Designing a nanobody against a DUF4440 domain protein

A surface that mixes greasy, polar and charged groups poses a problem of balance. A binder gains by covering aromatic and aliphatic side chains, but any polar group it buries along the way loses its water and needs a new partner. The site considered here, on a DUF4440 domain-containing protein from Bacilli, was such a mixture, spread over strands, loops and helices, and the binder was a 125-residue nanobody. None of these nanobodies was made or assayed, so all structures and effects on binding are computed predictions.

Target sequence: MNNIKEVLNGYFVAWNEGFISKNGDGIRGYMSKSFVGYWAHSSIDHPEPYYYDYDLNSVLNQMNNAEKSFEVVTITERKNGEEYIISGRETNEINGEPYAAQCMFVWRKEDGEWKLLREYIELER

Starting nanobody: QVQLVETGGGLVQAGGSLRLSCAASGRTLYDYTSAWFRQAPGTEREFVALIKFPPKKYYADSVKGRFVISRDNDKNMAYLQMNSLKSEDTAIYYCGATEKGTDEDLRRPEAYDYWGQGTQVTVSS

Residues are numbered sequentially along each chain, with no antibody numbering scheme. In the starting model, the nanobody's CDR1 lay against the target's Tyr99, Leu123 and their neighbours, and CDR2 against the target's Trp39 and a helical stretch around Val59. CDR3 approached the target's His41 and Glu48, while framework residues 71 to 74 met the region around the target's Gln62. A script chose the mutations, all in the nanobody. Each design was built from and compared with the baseline, meaning the best design up to that point.

1. Y30G was predicted to bind much more weakly than the starting nanobody. Tyr30, in CDR1, had rested against the target's Met63, Ile94, Tyr99 and Leu123 and formed a hydrogen bond with its Asn92. Tyrosine suits such a spot because it combines a nonpolar ring with a polar tip. Glycine offers neither and also loosens the backbone, and no reliable pose was found for the variant. The baseline stood.

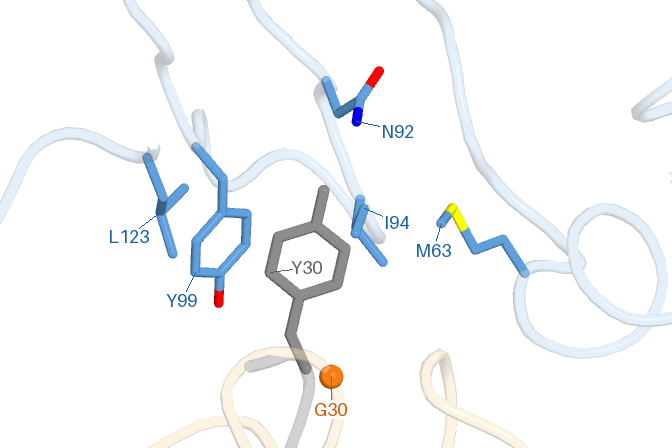
Y30G beside the target's Met63, Asn92, Ile94, Tyr99 and Leu123, with the old side chain gray, the new one orange and target residues blue, as in all close-ups. Throughout, dashed lines are the polar contacts of just the one model drawn; the discussion ignores those that don't recur across predictions.

2. Y30H+I51L+F53V also gave far weaker predicted binding and was set aside. Besides Tyr30, it altered two CDR2 residues: Ile51, which had touched the target's Gln62, and Phe53, which had covered the target's Trp39 and Val59. Histidine is shorter and more polar than tyrosine, and valine is much smaller than phenylalanine. Lost nonpolar contact was a plausible cause, but the complex could not be modelled with confidence, and the three effects could not be separated.

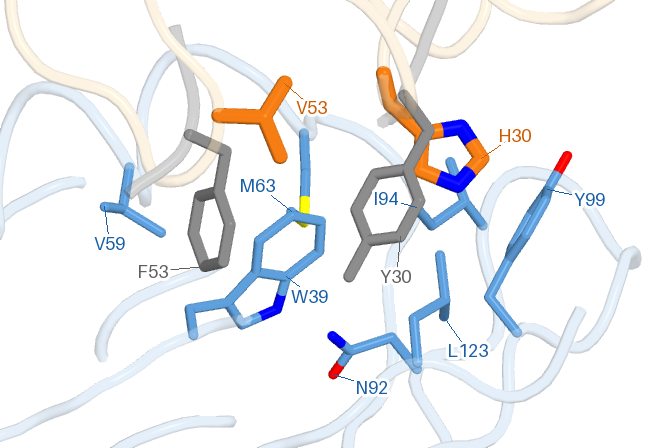
Y30H and F53V, laid onto the earlier design's pose, with the target's Trp39, Val59, Met63, Asn92, Ile94, Tyr99 and Leu123.

3. T28P+Y30W+I51V was predicted to bind more weakly, leaving the baseline unchanged. Thr28, in CDR1, had leaned on the target's Tyr99. Proline there removes a hydroxyl and restricts the backbone, tryptophan at 30 is bulkier than tyrosine, and valine shortens the side chain that had met the target's Gln62. No dependable pose showed which of these mattered.

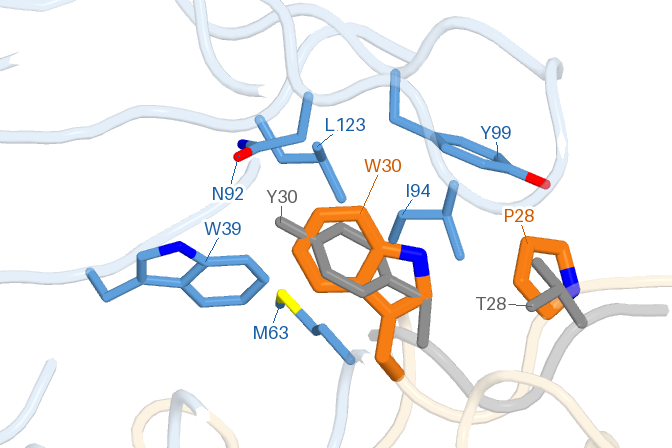
Y30W and T28P near the target's Trp39, Met63, Asn92, Ile94, Tyr99 and Leu123.

4. Y30V weakened predicted binding sharply and was dropped. Valine is nonpolar, like the target's Ile94 and Leu123, but it is short and has no group to offer the target's Asn92. The variant's placement was uncertain. As a single mutation, it suggested that position 30 needed tyrosine's reach, its hydroxyl or both.

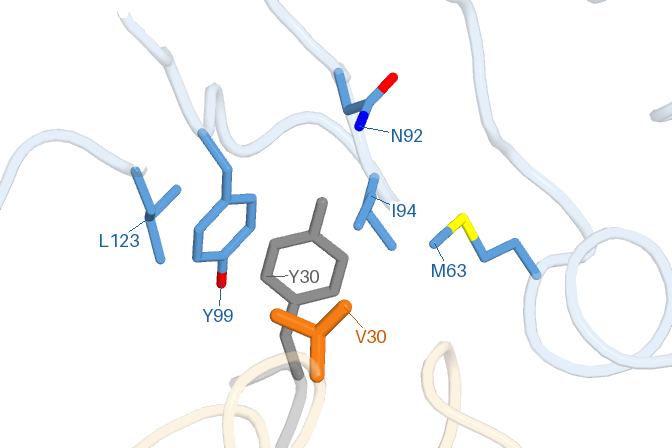
Y30V with the target's Met63, Asn92, Ile94, Tyr99 and Leu123.

5. T28F+K56A left predicted binding about the same, and the baseline was retained. Thr28 had touched the target's Tyr99, and Lys56 in CDR2 had formed a salt bridge with the target's Glu48. Neither replacement kept a steady contact with the target. Unless opposing effects cancelled, both original contacts seemed dispensable. A salt bridge near solvent often contributes little, since water serves both charges well.

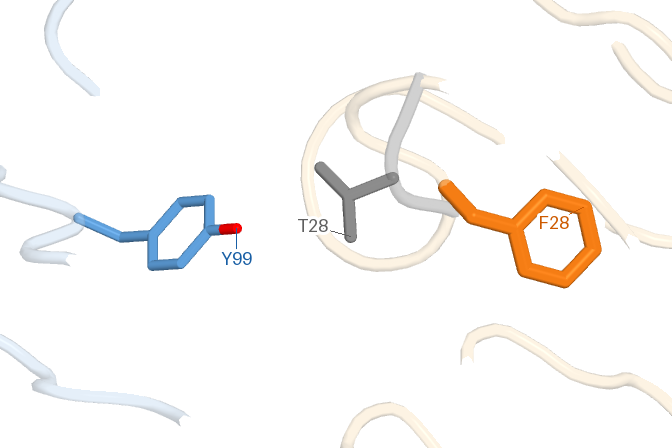
T28F next to the target's Tyr99.

6. With Y30R, the nanobody was predicted to bind far more weakly, and the mutation was not kept. Arginine has length and can donate hydrogen bonds, but it would bring a charge among the target's Met63, Ile94 and Leu123, where the tyrosine ring had sat. Shedding water from that charge was probably costly, although there was no trustworthy pose in which to check this.

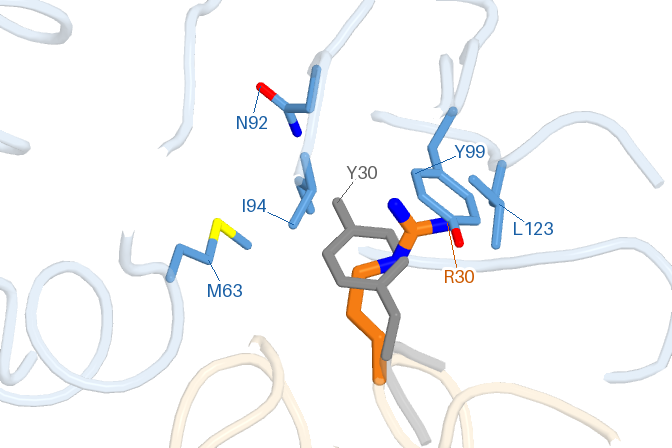
Y30R with the target's Met63, Asn92, Ile94, Tyr99 and Leu123.

7. E99Y was predicted to bind more weakly than the baseline, which stayed in place. Glu99, in CDR3, had formed a salt bridge with the target's Arg125, a hydrogen bond with its Ser43 and a backbone hydrogen bond with its His41. Tyrosine removes the negative charge and puts a large ring into this polar cluster. The variant could not be placed reliably, but the result was consistent with a need for a carboxylate opposite the target's Arg125.

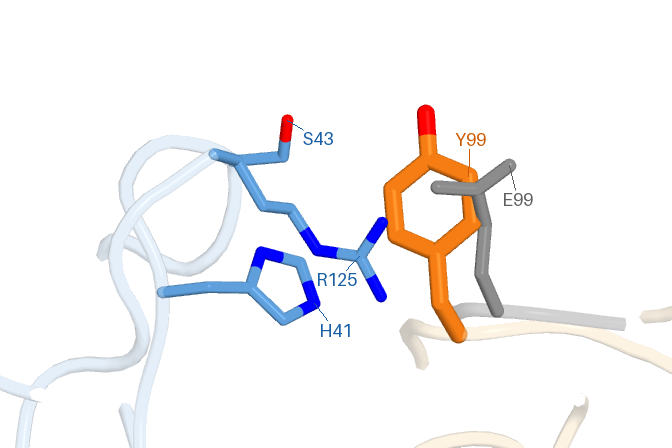
E99Y near the target's His41, Ser43 and Arg125.

8. T28S was predicted to bind more tightly and became the new baseline. Thr28 had simply rested against the target's Tyr99, whereas Ser28 kept that contact and added a hydrogen bond to the same residue. Both side chains carry a hydroxyl, so the difference probably lay in geometry. Without threonine's methyl group, serine may have turned more easily toward its partner.

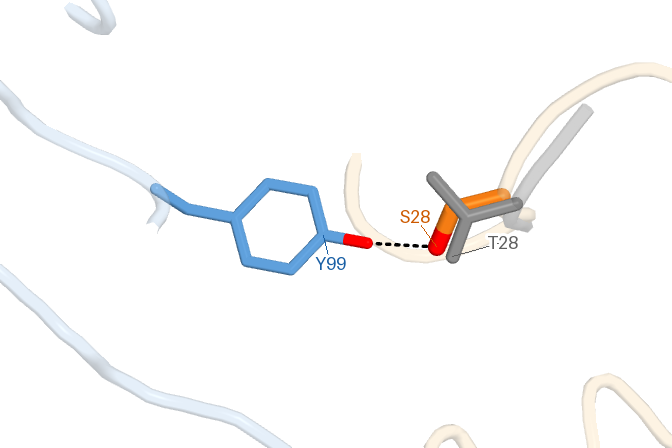
T28S beside the target's Tyr99.

9. Y30F+I51F, built on the Ser28 baseline, was predicted to bind much more weakly and was discarded. Phenylalanine at 30 kept the ring but lacked the hydroxyl for a hydrogen bond with the target's Asn92. At 51 it added bulk where isoleucine had met the target's Gln62. No convincing pose emerged, and because the mutations came together, the design did not prove that the hydroxyl was essential.

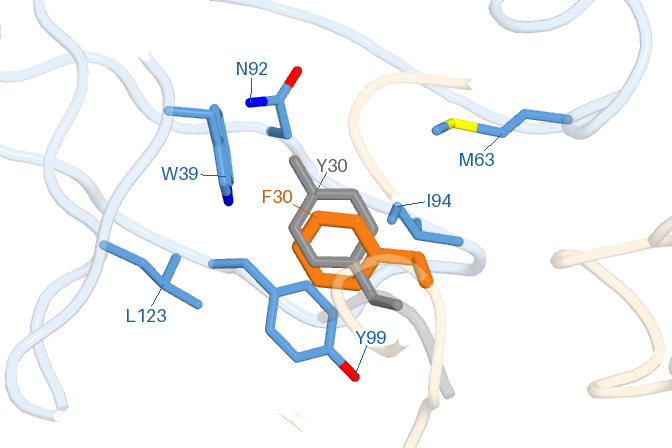
Y30F among the target's Trp39, Met63, Asn92, Ile94, Tyr99 and Leu123.

10. D31G+P55A+T102D was predicted to bind much more tightly, and all three mutations were carried forward. In CDR1, Asp31 had touched the target's Trp39 and Leu123 and formed a salt bridge with its Arg125; Gly31 instead made a backbone hydrogen bond with the target's His41. In CDR2, Pro55 had lain against the target's Tyr54, Asp55 and Val59, while Ala55 met only its Ser58. In CDR3, Thr102 had grazed the target's Glu48, and Asp102 now hydrogen-bonded to that residue's backbone, despite bringing two negative charges close together. Elsewhere, the nanobody's Lys52 gained a salt bridge with the target's Glu48, and its Pro54 gained contact with the target's Tyr54 and a backbone hydrogen bond to Gln62. The nanobody's Tyr30, Ile51 and Phe53 lost contact with the target's Met63, Gln62 and Val59, respectively. Smaller residues at 31 and 55 may have let the loops settle differently, but no single mutation could be credited.

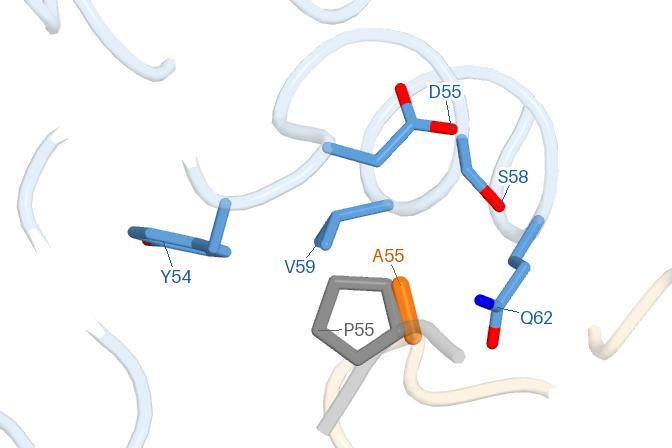
P55A with the target's Tyr54, Asp55, Ser58, Val59 and Gln62.

11. S34L+K100R tightened predicted binding further and joined the baseline. Neither position 34 in CDR1 nor position 100 in CDR3 made steady contact with the target, before or after. The interface even lost a few interactions, between the nanobody's Ala55, Arg71 and Asp74 and the target's Ser58, Gln62 and Asn65, respectively. The contacts therefore did not explain the gain, and better internal support for the loops was only a possibility.

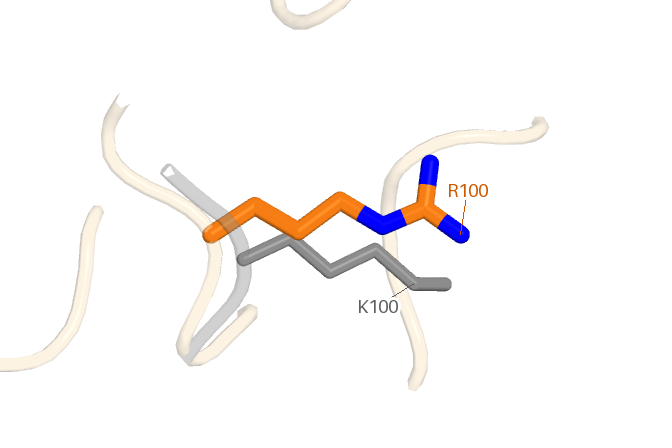
K100R, with no target residue close enough to be drawn.

12. G31F+D102Y was predicted to bind far more weakly and was not adopted. In the baseline, Gly31 only brushed the target's Trp39, His41 and Leu123, and Asp102 now only skimmed the target's Ile44, His46 and Pro47. Phe31 pressed against the target's Trp39 and Leu123, and Tyr102 against its His46, Pro47 and Glu48. Meanwhile the nanobody's Tyr30 lost the target's Leu123, and its Asp74 lost the target's Ile94. The new rings made contacts, but perhaps by displacing a better overall fit.

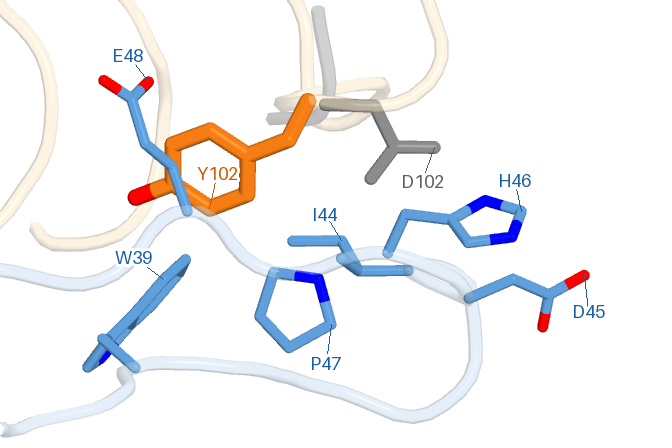
D102Y near the target's Trp39, Ile44, Asp45, His46, Pro47 and Glu48.

13. F53E made no clear difference to predicted binding, so Phe53 remained. Glutamate lay against the target's Trp39 as phenylalanine had, presumably using the methylene groups of its side chain. The nanobody's Ala55 gained contact with the target's Ser58 and Val59, while its Pro54 and Asp74 lost backbone hydrogen bonds to the target's Gln62 and Asn95. In this baseline, position 53 apparently did not need an aromatic ring.

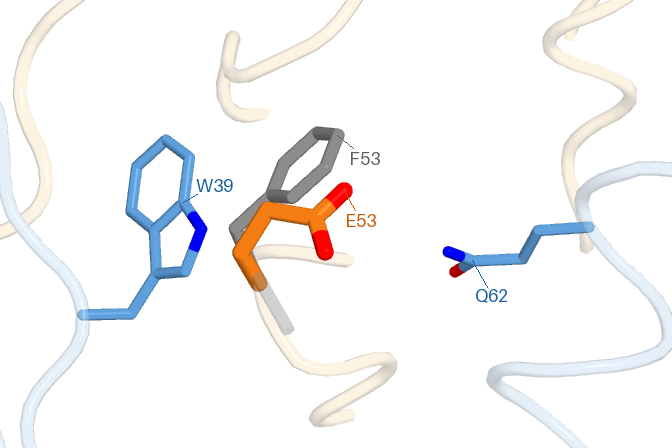
F53E with the target's Trp39 and Gln62.

14. For G31F+D102H, predicted binding was again much weaker, and the baseline held. Phe31 once more covered the target's Trp39 and Leu123, and His102 touched the target's Pro47 and Glu48. The nanobody's Tyr30 regained the target's Met63 but lost Leu123, as in design 12. The repetition suggested that Phe31 competed with its neighbour for space. Both designs also replaced Asp102 with a ring, however, so either position could have been responsible.

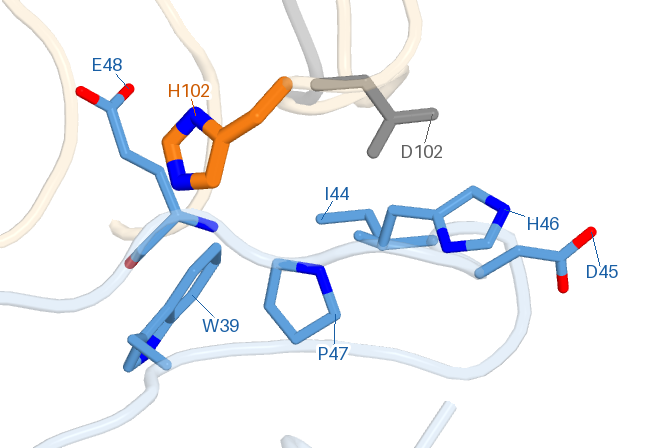
D102H near the target's Trp39, Ile44, Asp45, His46, Pro47 and Glu48.

15. K52L+G101Y+D102V was predicted to bind much more weakly and was not pursued. Leu52 still touched the target's Glu48 but could not form the salt bridge that lysine had made. In CDR3, Tyr101 lay against the target's Ile44, which glycine had hardly reached, and Val102 only grazed the target's Ser43 and Asp45. Trading charged residues for nonpolar ones beside this acidic loop was a plausible cause, as was the loss of a flexible glycine.

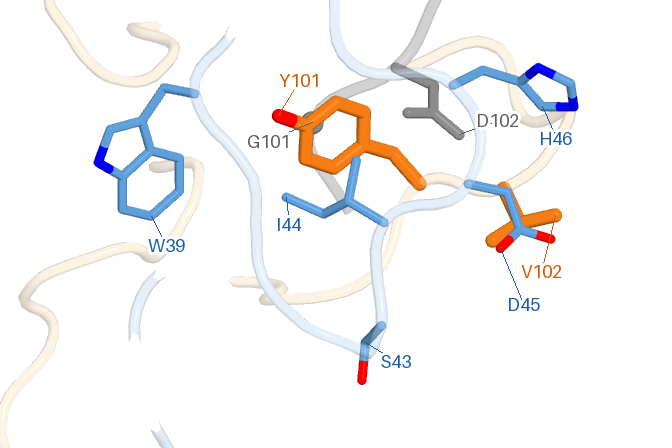
G101Y and D102V, with the old binder laid onto the new pose, beside the target's Trp39, Ser43, Ile44, Asp45 and His46.

16. A55W weakened predicted binding, and Ala55 was kept. Alanine had sat lightly against the target's Asp55, Ser58, Val59 and Gln62. Tryptophan spread over the target's Tyr50, Tyr54, Asp55 and Val59, while the nanobody's Pro54 lost its contact with the target's Tyr50. The large ring may have pushed CDR2 out of position or shielded the target's Asp55 from water. As with the original proline, more contact here did not accompany the better design.

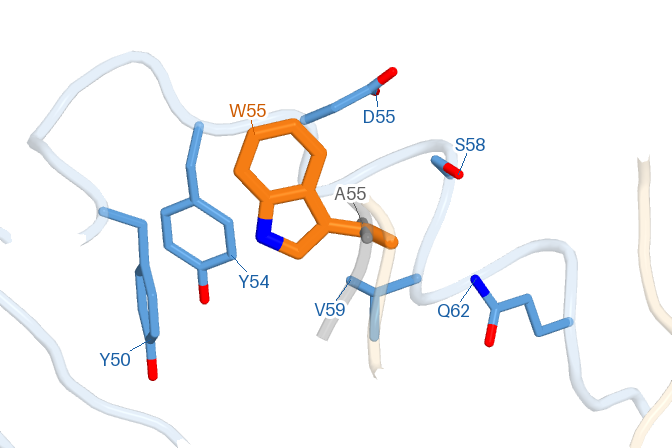
A55W with the target's Tyr50, Tyr54, Asp55, Ser58, Val59 and Gln62.

17. Y30L+K56R+D102S was predicted to bind far more weakly and did not replace the baseline. Leu30 still met the target's Ile94 and Tyr99, but lost both the contact with Leu123 and the hydrogen bond to Asn92. Where Lys56 had merely touched the target's Glu48, Arg56 formed a salt bridge with it and a hydrogen bond to the backbone of the target's Pro49. Ser102 made no lasting contact, and the nanobody's Arg27 came near the like-charged Arg125 of the target. Earlier results made the loss of Tyr30 a likely contributor, though it was not isolated here.

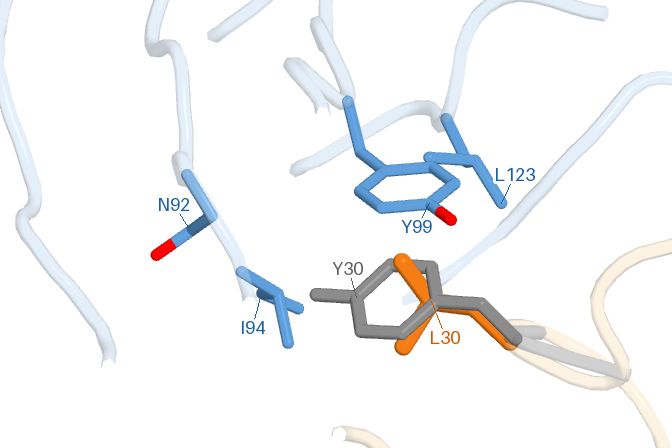
Y30L with the target's Asn92, Ile94, Tyr99 and Leu123.

The best design overall was design 11, which carried T28S+D31G+S34L+P55A+K100R+T102D. It was predicted to bind much more tightly than the starting nanobody, and its interface was modelled with confidence.

Final nanobody: QVQLVETGGGLVQAGGSLRLSCAASGRSLYGYTLAWFRQAPGTEREFVALIKFPAKKYYADSVKGRFVISRDNDKNMAYLQMNSLKSEDTAIYYCGATERGDDEDLRRPEAYDYWGQGTQVTVSS

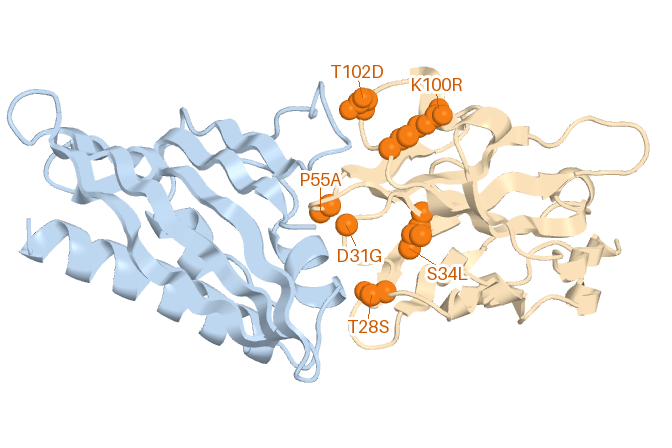
The whole final complex, with the target pale blue, the nanobody pale orange and the side chains that differ from the start shown as orange spheres.

Above all, the predictions favored tyrosine at nanobody position 30, with its ring against the target's Ile94, Tyr99 and Leu123 and a hydrogen bond to Asn92. They also favored a small hydroxyl side chain at 28, facing the target's Tyr99, and glutamate at 99, opposite the target's Arg125. Lysine at 52 suited the target's Glu48, although it was never changed alone, while positions 53 and 56 appeared more tolerant. The nanobody's Pro54 against the target's Trp39 and Tyr50, its Tyr58 at the target's Glu48, and its framework Arg71, Asn73 and Asp74 around the target's Gln62 to Asn65 completed the modelled interface but were never varied.

The predictions further favored small residues at nanobody positions 31 and 55, along with Leu34, Arg100 and Asp102, all of which entered in combinations. They argued against replacing Tyr30 or neutralizing Glu99, against tryptophan at 55 and, less conclusively, against rings at 31, 101 and 102. In these models, the target rewarded a well-seated tyrosine and matched polar partners more than added bulk.